# Supplementary Note: Sequence Variants of a Minibinder against Host Attachment Protein

Target, Host attachment protein (bacterial): MKDSLMMLIIVSNSTTCRLYRYHHNEHPPLVRLQEINHPENKLKISELVSDKSGHYDASPNNQGSYSPPHDPKEVAIDNFTQEIAHILHQAHTHNGYKKCVLIAPPRIAGLLAQHFNKPDQAFVTQTIKKDIVHLPDHELLDFIEAHLKN

Starting minibinder, 84 residues: GPPALSEADLEIMFEGFLAQALRYARENRGRPLTPEEQARADALMRRLFAAYIRERGLTVFTDADFEELMPEVLAEINELLERQ

A model of the two together, with the target as the first chain:
């Protein structure tokens, strides 16, 4: 296998990340390796109800001397993007992939970029700002082959 | 034939599993593993994950695979940590 010719493709939105290996001369050319789902879907609802219903008024802490600085949903999404960035960093430093293409909505792509160090930023050679994590793999392959540079 | 997984591919799959496993362990233990506990558990988790992939000939690790594997992994982690 020619590890130096393989490409890592990360497709993500706020709740789901899928990881693929891609090479146009392989059969199949696109191989799904992993799917990661953000665990907050249930816990965020539960946490918001608990905080809001009994003690936390919408205004006082946020407008007073003590308030949480961030929306819990925003914190959870940021944690998810940190996790994805860590996986990308491991992929880069283990030298198993030549480069990475990131496909994510603008918000998620922006958050991920904030978590990349400079070498990892260079490892991501293309960013496509779309929410397409839901595509079946064969449709994703068609999209990739139509949109990749090189 | 099914695609062959490289060692790099398996590492990526493990890193995804590890992230989910640490969250699962935190939720089921009521607290996160300490850095020392994580270091002790890492080799165990790598062995169990690799065995699971190999025994089933998997080329992709899904949520269903996670739900099947993770209770066993957590039980083994708890046993390991009780020994010291």
């Amino acid at each position: 296998m020619k590890d130096s010719l393989m490409m890592l493709i990360i497709v993500s939105n706020s709740t789901t990340c899928r990881l693929y290996r891609y090479h146009h001369n392989e059969h199949p050319p696109l191989v799904r390796l992993q799917e990661i789902n953000h665990p907050e879907n249930k816990l965020k609802i539960s946490e918001l109800v608990s905080d809001k219903s009994g003690h936390y008024d919408a205004s006082p802490n946020n407008q007073g001397s003590y308030s949480p600085p961030h929306d819990p949903k925003e914190v959870a999404i940021d944690n998810f993007t940190q996790e994805i960035a860590h996986i990308l960093h491991q992929a880069h430093t283990h030298n198993g992939y030549k480069k990475c293409v990131l496909i994510a909505p603008p918000r998620i792509a922006g958050l991920l970029a904030q978590h990349f160090n400079k070498p990892d930023q260079a490892f991501v050679t293309q960013t496509i700002k779309k929410d397409i994590v839901h595509l079946p793999d064969h449709e994703l392959l068609d999209f990739i082959e139509a949109h990749l540079k090189n | 034939g099914p695609p062959a997984l490289s060692e790099a591919d398996l590492e990526i799959m493990f890193e995804g599993f590890l992230a989910q496993a640490l969250r699962y362990a935190r939720e089921n233990r009521g607290r996160p593993l300490t850095p020392e506990e994580q270091a002790r558990a890492d080799a165990l988790m790598r062995r169990l994950f690799a065995a699971y992939i190999r025994e089933r000939g998997l080329t992709v690790f899904t949520d269903a695979d996670f739900e099947e594997l993770m209770p066993e992994v957590l039980a083994e982690i708890n046993e390991l940590l009780e020994r010291q």

All structures and effects described here were computed, not measured: each effect came from comparing how a structure prediction model rated the interfaces.

## E11Q, I12F, M13F, V60E

This variant, built on the starting design as the first baseline, carried three swaps in helix 1 (E11Q, I12F, M13F) and one in the loop before helix 3 (V60E). It was predicted to be a far looser binder of the target than the baseline, which stayed unchanged. In the baseline, E11 packed on target H94, and I12 filled a pocket formed by target L19, I87, A91 and Y97. M13 packed on target L33 and made a backbone hydrogen bond to target Q34, while V60 lay against target R32. The model could not place the variant reliably, so no new contacts can be read for any of the four. Two bulky phenylalanines side by side may have overfilled the surface, but the swaps were not separated.

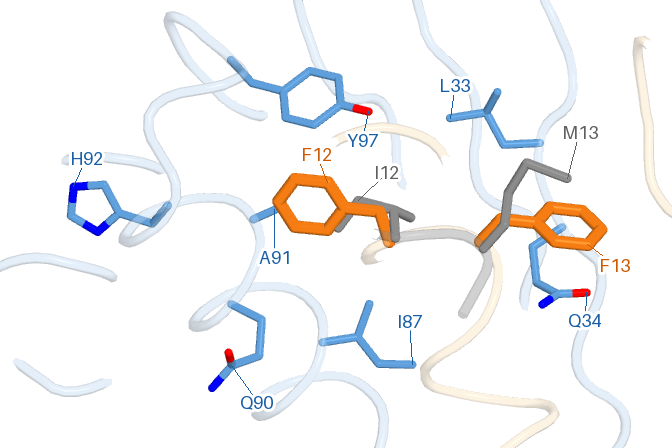
Close-up of I12F and M13F laid onto the earlier design's pose, with the old side chains gray, the new ones orange and the target's residues, including L33, I87, A91 and Y97, blue. The close-ups each come from a single predicted structure, whose polar contacts are dashed; some don't hold up in repeat predictions, and the text doesn't count them.

## R23K

R23, in helix 1, was changed alone. Once R23K was made, the predicted interaction with the target was severely undermined, and the baseline was kept. R23 had formed a salt bridge with target E83. Lysine carries the same positive charge, yet the model found no dependable placement for the variant. Because this was a single swap, the predicted loss belongs to it. A plausible inference is that charge alone was not enough here, and that arginine's larger, flatter charged group suited the site better.

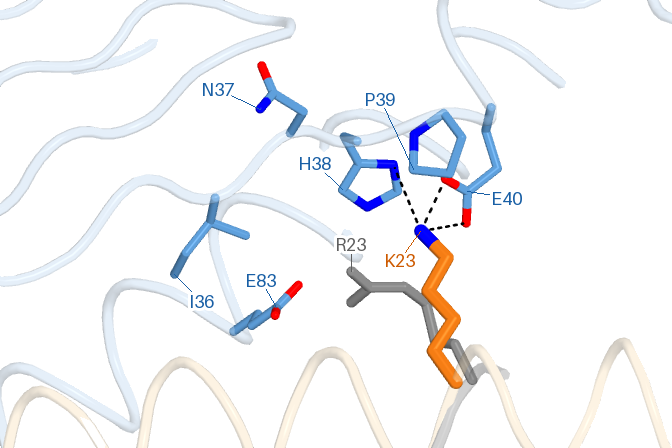
Close-up of R23K, with target residues including I36, N37 and E83.

## E15Q, A19V

Both swaps lay in helix 1, on the side facing target helices. With E15Q and A19V introduced, binding to the target was predicted to improve, and both were carried forward into a new baseline. Q15 kept everything E15 had done: a hydrogen bond to target H86 and packing on target I87 and Q90. V19 still packed on target E83 and now reached target I87 as well. Elsewhere, I12 gained packing on target L33, and R23 added a hydrogen bond to the backbone of target N37. In exchange, V60 and F61 lost their contacts with target R32, L33 and Q34. The extra greasy surface of valine beside I87 probably helped, although the pair was not tested apart.

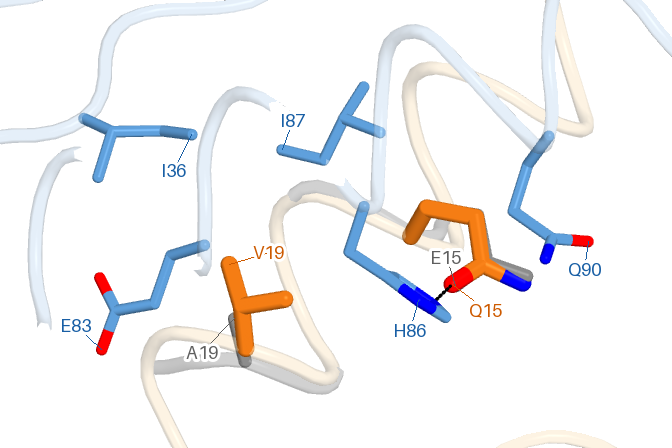
Close-up of E15Q and A19V, with target residues E83, H86, I87 and Q90 among those drawn.

## L5E, M13W

L5E fell in the N-terminal loop and M13W in helix 1. Predicted binding strength for this variant seemed far lower than for the baseline, so neither swap was kept. L5 had made only slight contact with target R21 and L33. E5 formed a salt bridge with R21, but it also sat close to target E26, which has the same negative charge. W13 still packed on target L33, and exchanged M13's backbone hydrogen bond to target Q34 for a side-chain one to the backbone of L33. The binder's pose shifted, and A8 and D9 lost their backbone hydrogen bonds to target Y97. Repulsion from E26 and the bulk of tryptophan are both possible causes, and the pair cannot tell them apart.

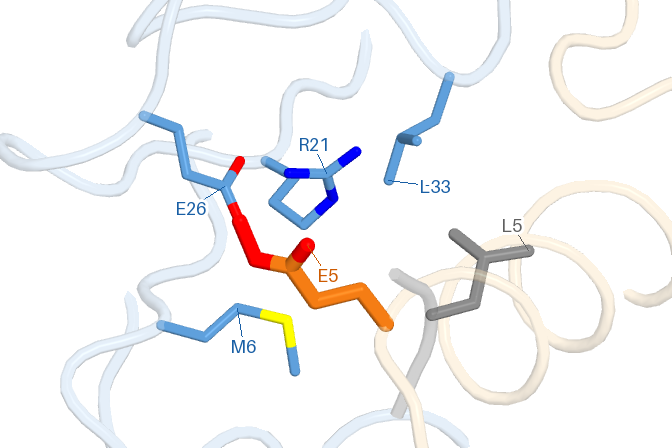
Close-up of L5E, with target residues M6, R21, E26 and L33.

## A4V, A8M, I12F, F17W

A4V was in the N-terminal loop; A8M, I12F and F17W were in helix 1. The variant was predicted to be a far looser binder of the target than the baseline, which was retained. A4 lost its backbone hydrogen bond to target R21. M8 spread onto target M6 and N95 while still packing on G96 and Y97, but its backbone hydrogen bond to Y97 was gone, as was that of D9. F12 kept the packing of I12 and added target L8, and W17 newly packed on target Q34. Packing therefore grew as binding was predicted to fall. One inference is that the added bulk cost the binder its close backbone fit, though no single swap can be blamed.

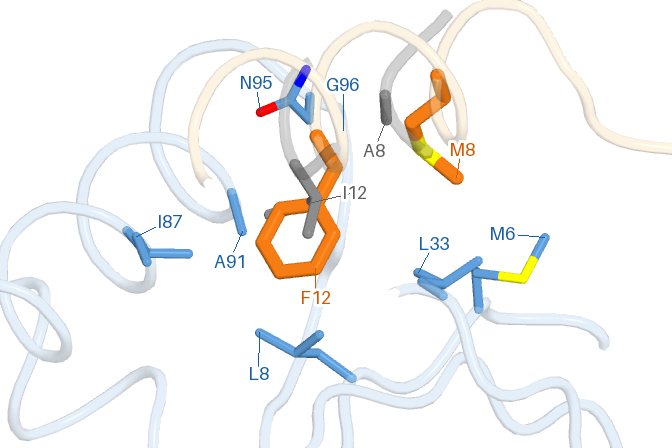
Close-up of I12F and A8M, with target residues including M6, L33, I87, A91 and G96.

## E7L, D9M

These two swaps replaced acidic residues near the start of helix 1 with greasy ones. Once they were made, the interaction with the target was predicted to be badly undermined, and the baseline stood. E7 had only grazed target H94. D9 had done much more: a salt bridge with target R21, packing on R21 and L33, and hydrogen bonds to target Y97 from both its backbone and its side chain. No trustworthy placement emerged for the variant. Methionine cannot replace a negative charge opposite R21, which is a likely part of the loss, although E7L came with it.

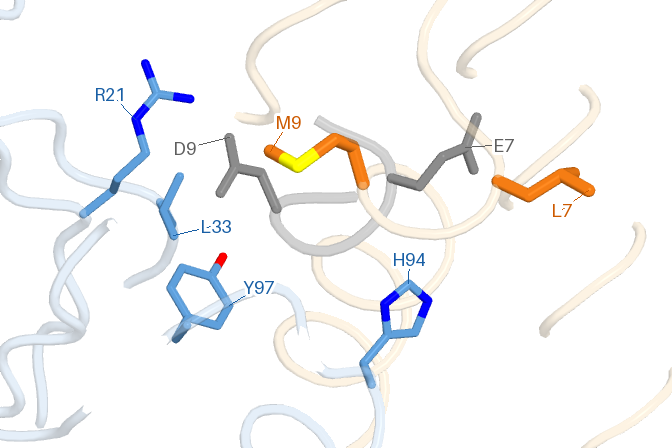
Close-up of D9M and E7L laid onto the earlier design's pose, with target residues R21, L33, H94 and Y97.

## E7D

Here position 7 in helix 1 was altered alone, from one acidic residue to a shorter one. With E7D in place, binding to the target was predicted to stay about the same, and the swap was not carried forward. E7 and D7 alike made only marginal contact with target H94. With the charge kept and so little contact at stake, a small effect is unsurprising.

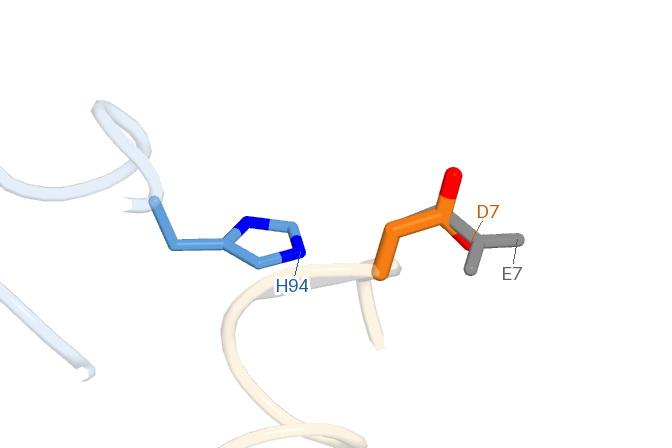
Close-up of E7D, with target residue H94.

## V19Y, E27T

Both swaps were in helix 1. Predicted binding strength for the variant seemed lower than for the baseline, a clear but not drastic drop, and V19 and E27 were retained. V19 had packed on target E83 and I87. Y19 kept E83 but gave up I87 for target I36. Position 27 had no steady target contact before or after, and V60 regained its packing on target R32. The larger, more polar tyrosine probably suited the greasy spot by I87 less well than valine, with the caveat that E27T was present too.

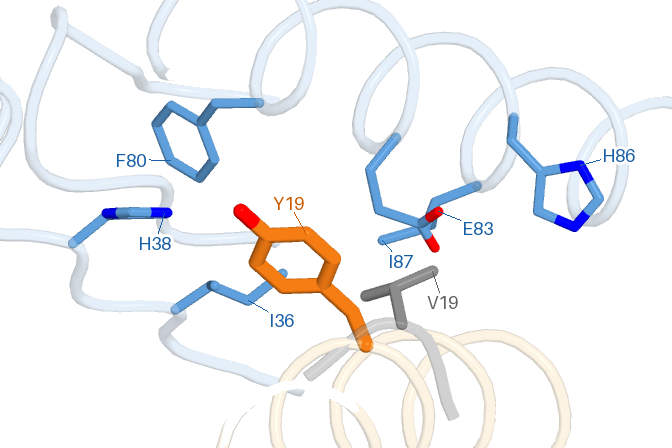
Close-up of V19Y, with target residues I36, E83, H86 and I87 among those drawn.

## F17L, F66Y

F17L was in helix 1 and F66Y in helix 3. The resulting binder was predicted to hold the target about as tightly as the baseline, which remained in use. Position 17 only brushed target Q34 with either side chain, and position 66 had no steady contact with the target. Swaps so marginal to the interface would be expected to matter little.

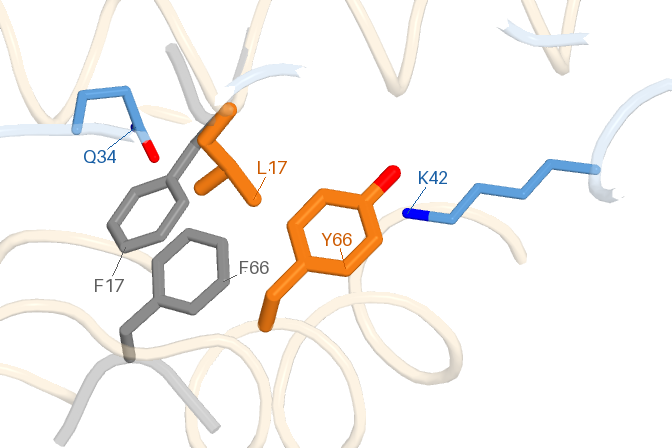
Close-up of F17L and F66Y, with target residues Q34 and K42.

## L18Y

L18, in helix 1, had no steady contact with the target. Once L18Y was made on its own, the interaction with the target was predicted to be strengthened, and Y18 was carried forward into a new baseline. Y18 itself only touched the edge of target H86. The clearer changes came at the loop before helix 3, where V60 packed again on target R32 and F61 on target Q34. The swap earns the credit, but its own slight contact does not explain how it helped.

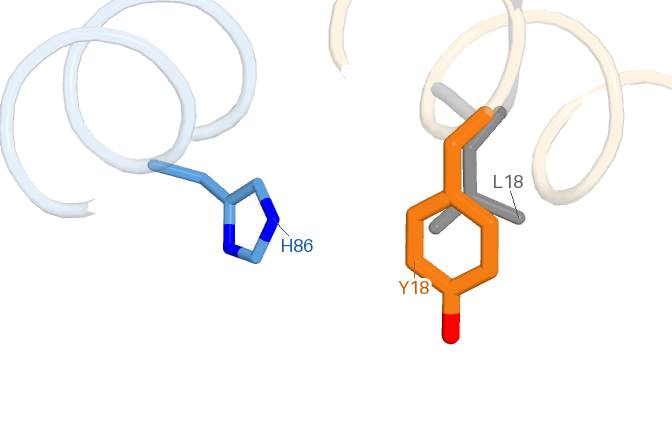
Close-up of L18Y, with target residue H86.

## L5V, I12A, F17N, E27Q

L5V lay in the N-terminal loop, and the other three swaps in helix 1. With all four introduced, binding to the target was predicted to weaken greatly, and none was kept. Positions 5 and 17 had made only light contacts, and position 27 none that lasted. I12 had packed on target L19, L33, I87, A91 and Y97. The variant had no reliable modelled pose, so its contacts cannot be compared. Alanine would leave much of the I12 pocket unfilled, a plausible but unisolated cause.

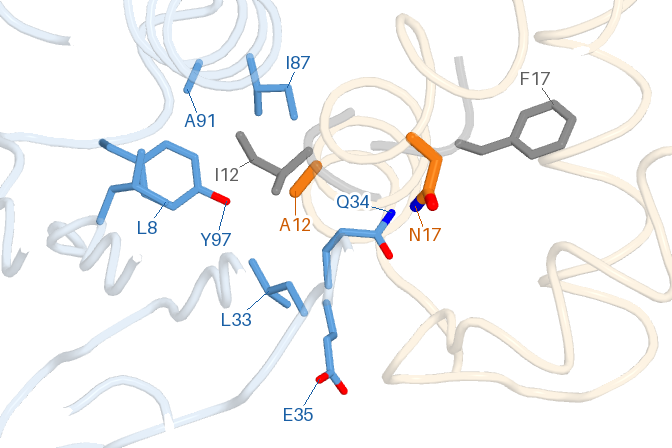
Close-up of I12A and F17N laid onto the earlier design's pose, with target residues including L33, Q34, I87, A91 and Y97.

## A8W, Q15Y, Q20F, V60F

Four positions received large aromatic rings: A8W, Q15Y and Q20F in helix 1, and V60F in the loop before helix 3. Predicted binding strength seemed far lower than for the baseline, which was kept. W8 gave up target Y97, including the backbone hydrogen bond, and packed on target H94 and G96. Y15 lost the hydrogen bond to target H86 and the packing on I87, turning to Q90 and H94. F20 widened its packing from target I36 to P39, K42 and E83, while F60 kept L33 but lost R32. The pose shifted; D9 lost its backbone bond to Y97, and I12 lost target L19 and I87. So much added bulk probably pushed the binder out of its earlier fit.

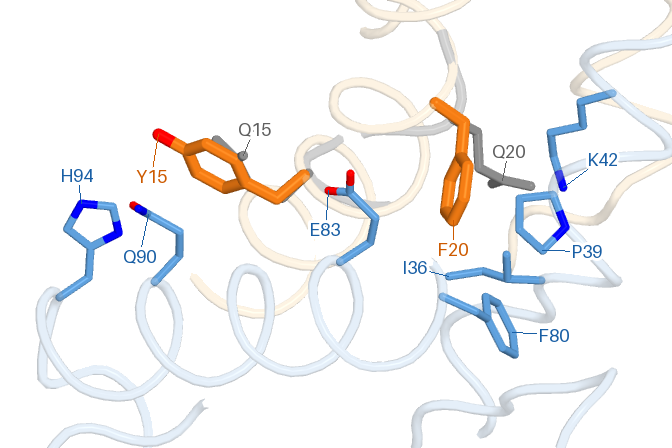
Close-up of Q20F and Q15Y, with the old binder laid onto the new pose and target residues including I36, E83, Q90 and H94.

## P3V, E7D, I12V, D63N

P3V was in the N-terminal loop, E7D and I12V in helix 1, and D63N in helix 3. The variant was predicted to be a tighter binder of the target than the baseline, and all four swaps were carried forward. V3 packed on target P28 as well as V31. D7 lightly touched target H94. V12 kept target L19, L33 and Y97 but no longer packed on I87 or A91. N63 retained the hydrogen bond to target N37 and now packed on it too. E7D had been about neutral alone in an earlier baseline, so the gain more likely came from the other swaps or from the combination. The fuller contact at positions 3 and 63 may have contributed.

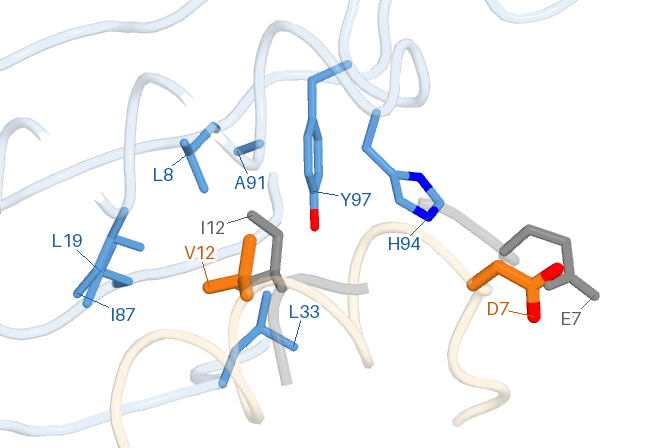
Close-up of I12V and E7D, with target residues including L19, L33, I87, A91 and H94.

## V3A, N63Y

V3A returned to the N-terminal loop and N63Y to helix 3. Once both were made, the interaction with the target was predicted to be heavily undermined, so V3 and N63 stayed. A3 lost the packing on target P28 and V31, and Y63 lost both the hydrogen bond and the packing on target N37. The pose shifted. V12 gained target A91 and T59 gained V31, but A8 lost its backbone hydrogen bond to Y97, and V19 lost E83 and H86. Alanine was probably too small to hold the greasy patch at P28 and V31, though N63Y may have done as much harm.

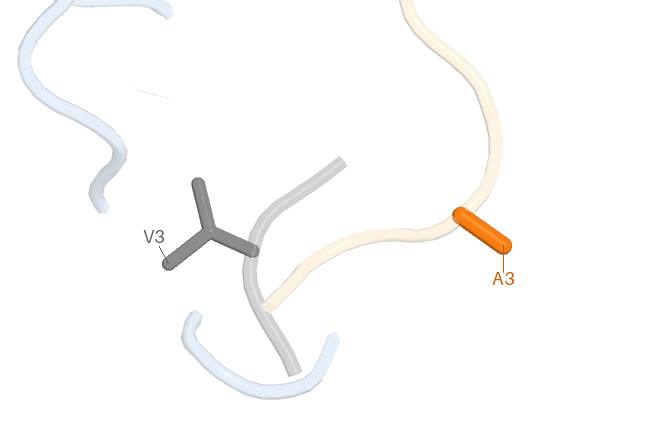
Close-up of V3A, with the old binder laid onto the new pose and no target residue close enough to be drawn.

## V3Y, A4E, E27V, L74I

V3Y and A4E were neighbors in the N-terminal loop, E27V was in helix 1 and L74I in helix 3. With these swaps introduced, binding to the target was predicted to weaken, by less than in the most damaging variants, and the baseline was kept. Y3 still packed on target P28 and V31, and E4 kept the backbone hydrogen bond to target R21. Position 27 remained without steady contact, while I74 gained packing on target V49. The contacts do not explain the predicted loss.

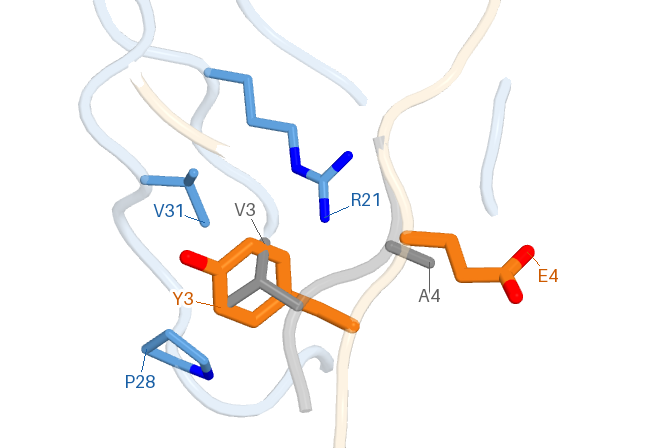
Close-up of V3Y and A4E, with target residues R21, P28 and V31.

## V19P, L74M

V19P was in helix 1 and L74M in helix 3. Predicted binding strength for this variant seemed far lower than for the baseline, and neither swap was retained. V19 had packed on target E83, H86 and I87; P19 only skimmed E83. Position 74 had no steady target contact with either residue. The pose shifted, Q20 lost target I36, and R23 lost both its salt bridge with E83 and its hydrogen bond to the backbone of N37. E11 gained target Q90 and V12 gained A91. Proline tends to disrupt helices, which probably explains much of the damage.

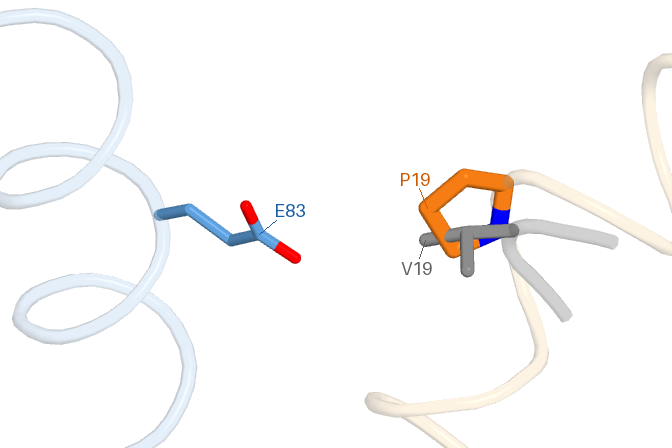
Close-up of V19P, with the old binder laid onto the new pose and target residue E83.

## V3M, E11Y, N63F, E67D

V3M was in the N-terminal loop, E11Y in helix 1, and N63F and E67D in helix 3. The resulting binder was predicted to be far looser on the target than the baseline, which was kept. M3 lost target P28 and V31. Y11 held on to target H94 and added packing and a hydrogen bond with Q90. F63 gave up target N37 for a faint touch on R32, and position 67 stayed clear of the target. The pose shifted: D7, V12 and F17 gained contacts with target H94, A91 and Q34, but V60 lost R32 and L33, and F61 lost its backbone hydrogen bond to L33. Phenylalanine cannot replace asparagine's hydrogen bond to N37, one likely factor among several.

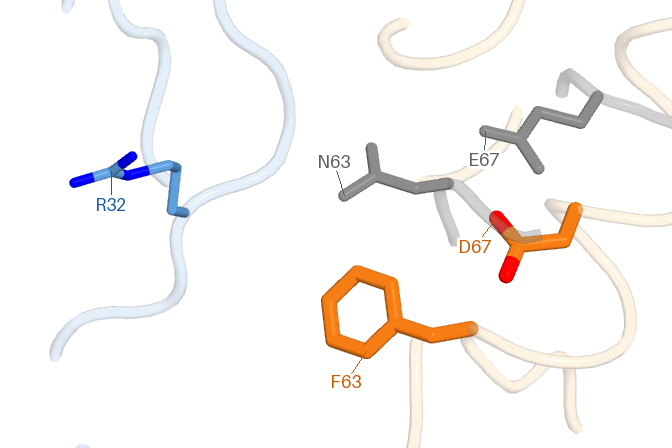
Close-up of N63F and E67D, with the old binder laid onto the new pose and target residue R32.

## L48R, E67Q

L48R was in helix 2 and E67Q in helix 3. Once these swaps were made, the interaction with the target was predicted to be preserved much as in the baseline, and they were not adopted. Neither position had steady target contact before or after, which fits the small effect even though both swaps changed the charge.

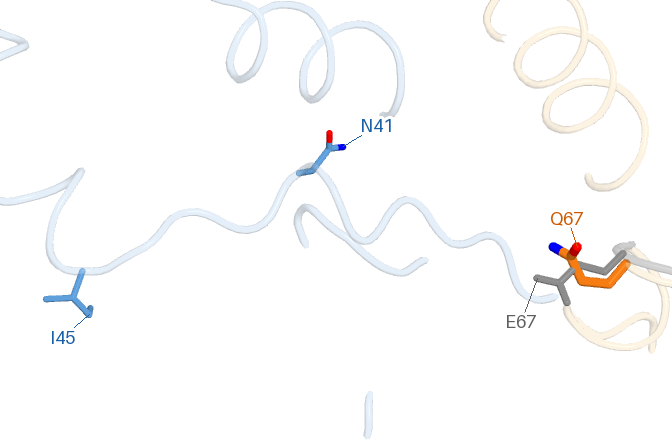
Close-up of E67Q, with target residues N41 and I45.

## The best design

The best design was the baseline formed by P3V, E7D, I12V and D63N on top of E15Q, A19V and L18Y. It was predicted to bind far more strongly than the starting design, and its modelled interface was a confident one.

Best design: GPVALSDADLEVMFQGFYVQALRYARENRGRPLTPEEQARADALMRRLFAAYIRERGLTVFTNADFEELMPEVLAEINELLERQ

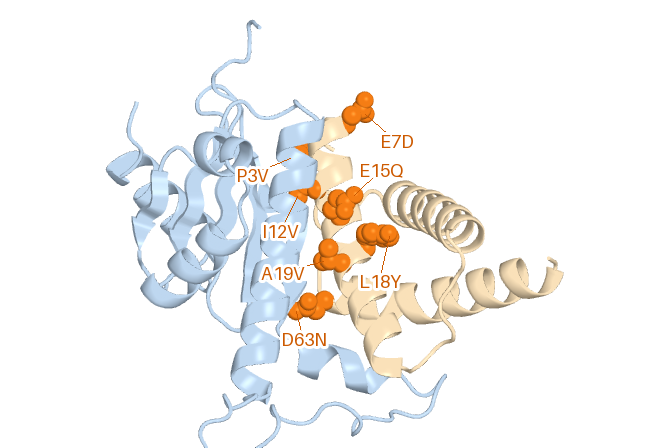
The whole final complex, with the target pale blue, the binder pale orange and the side chains that differ from the start shown as orange spheres.

## What this target favors in a binder

The predictions favored a helix 1 that lies closely on the target, supported by the N-terminal loop and the region around positions 60 to 63. The firmest lesson was at position 23: arginine faced target E83, and lysine alone was predicted to be far worse. At position 9, aspartate suited target R21 and Y97; its loss was tested only alongside E7L.

Position 12 favored a mid-sized greasy side chain, isoleucine or valine, against target L19, L33 and Y97. Alanine and phenylalanine appeared there only in much weaker combinations. Position 19 favored valine near target E83 and I87, with tyrosine and especially proline faring worse in pairs. Position 3 favored valine against target P28 and V31; alanine, methionine and tyrosine all came in weaker groups.

Polar side chains suited position 15, where glutamine bonded to target H86, and position 63, where asparagine or aspartate bonded to target N37. Alanine at position 8, methionine at 13 and valine at 60 were best left alone, since each replacement tried sat in a far weaker combination. Tyrosine at position 18 helped by itself, for reasons the contacts leave open.

The predictions advised against crowding helix 1 with large aromatic rings, placing proline within it, or trading away its charged contacts. Positions with little or no target contact, such as 48, 66 and 67, appeared more forgiving, but offered no clear gain.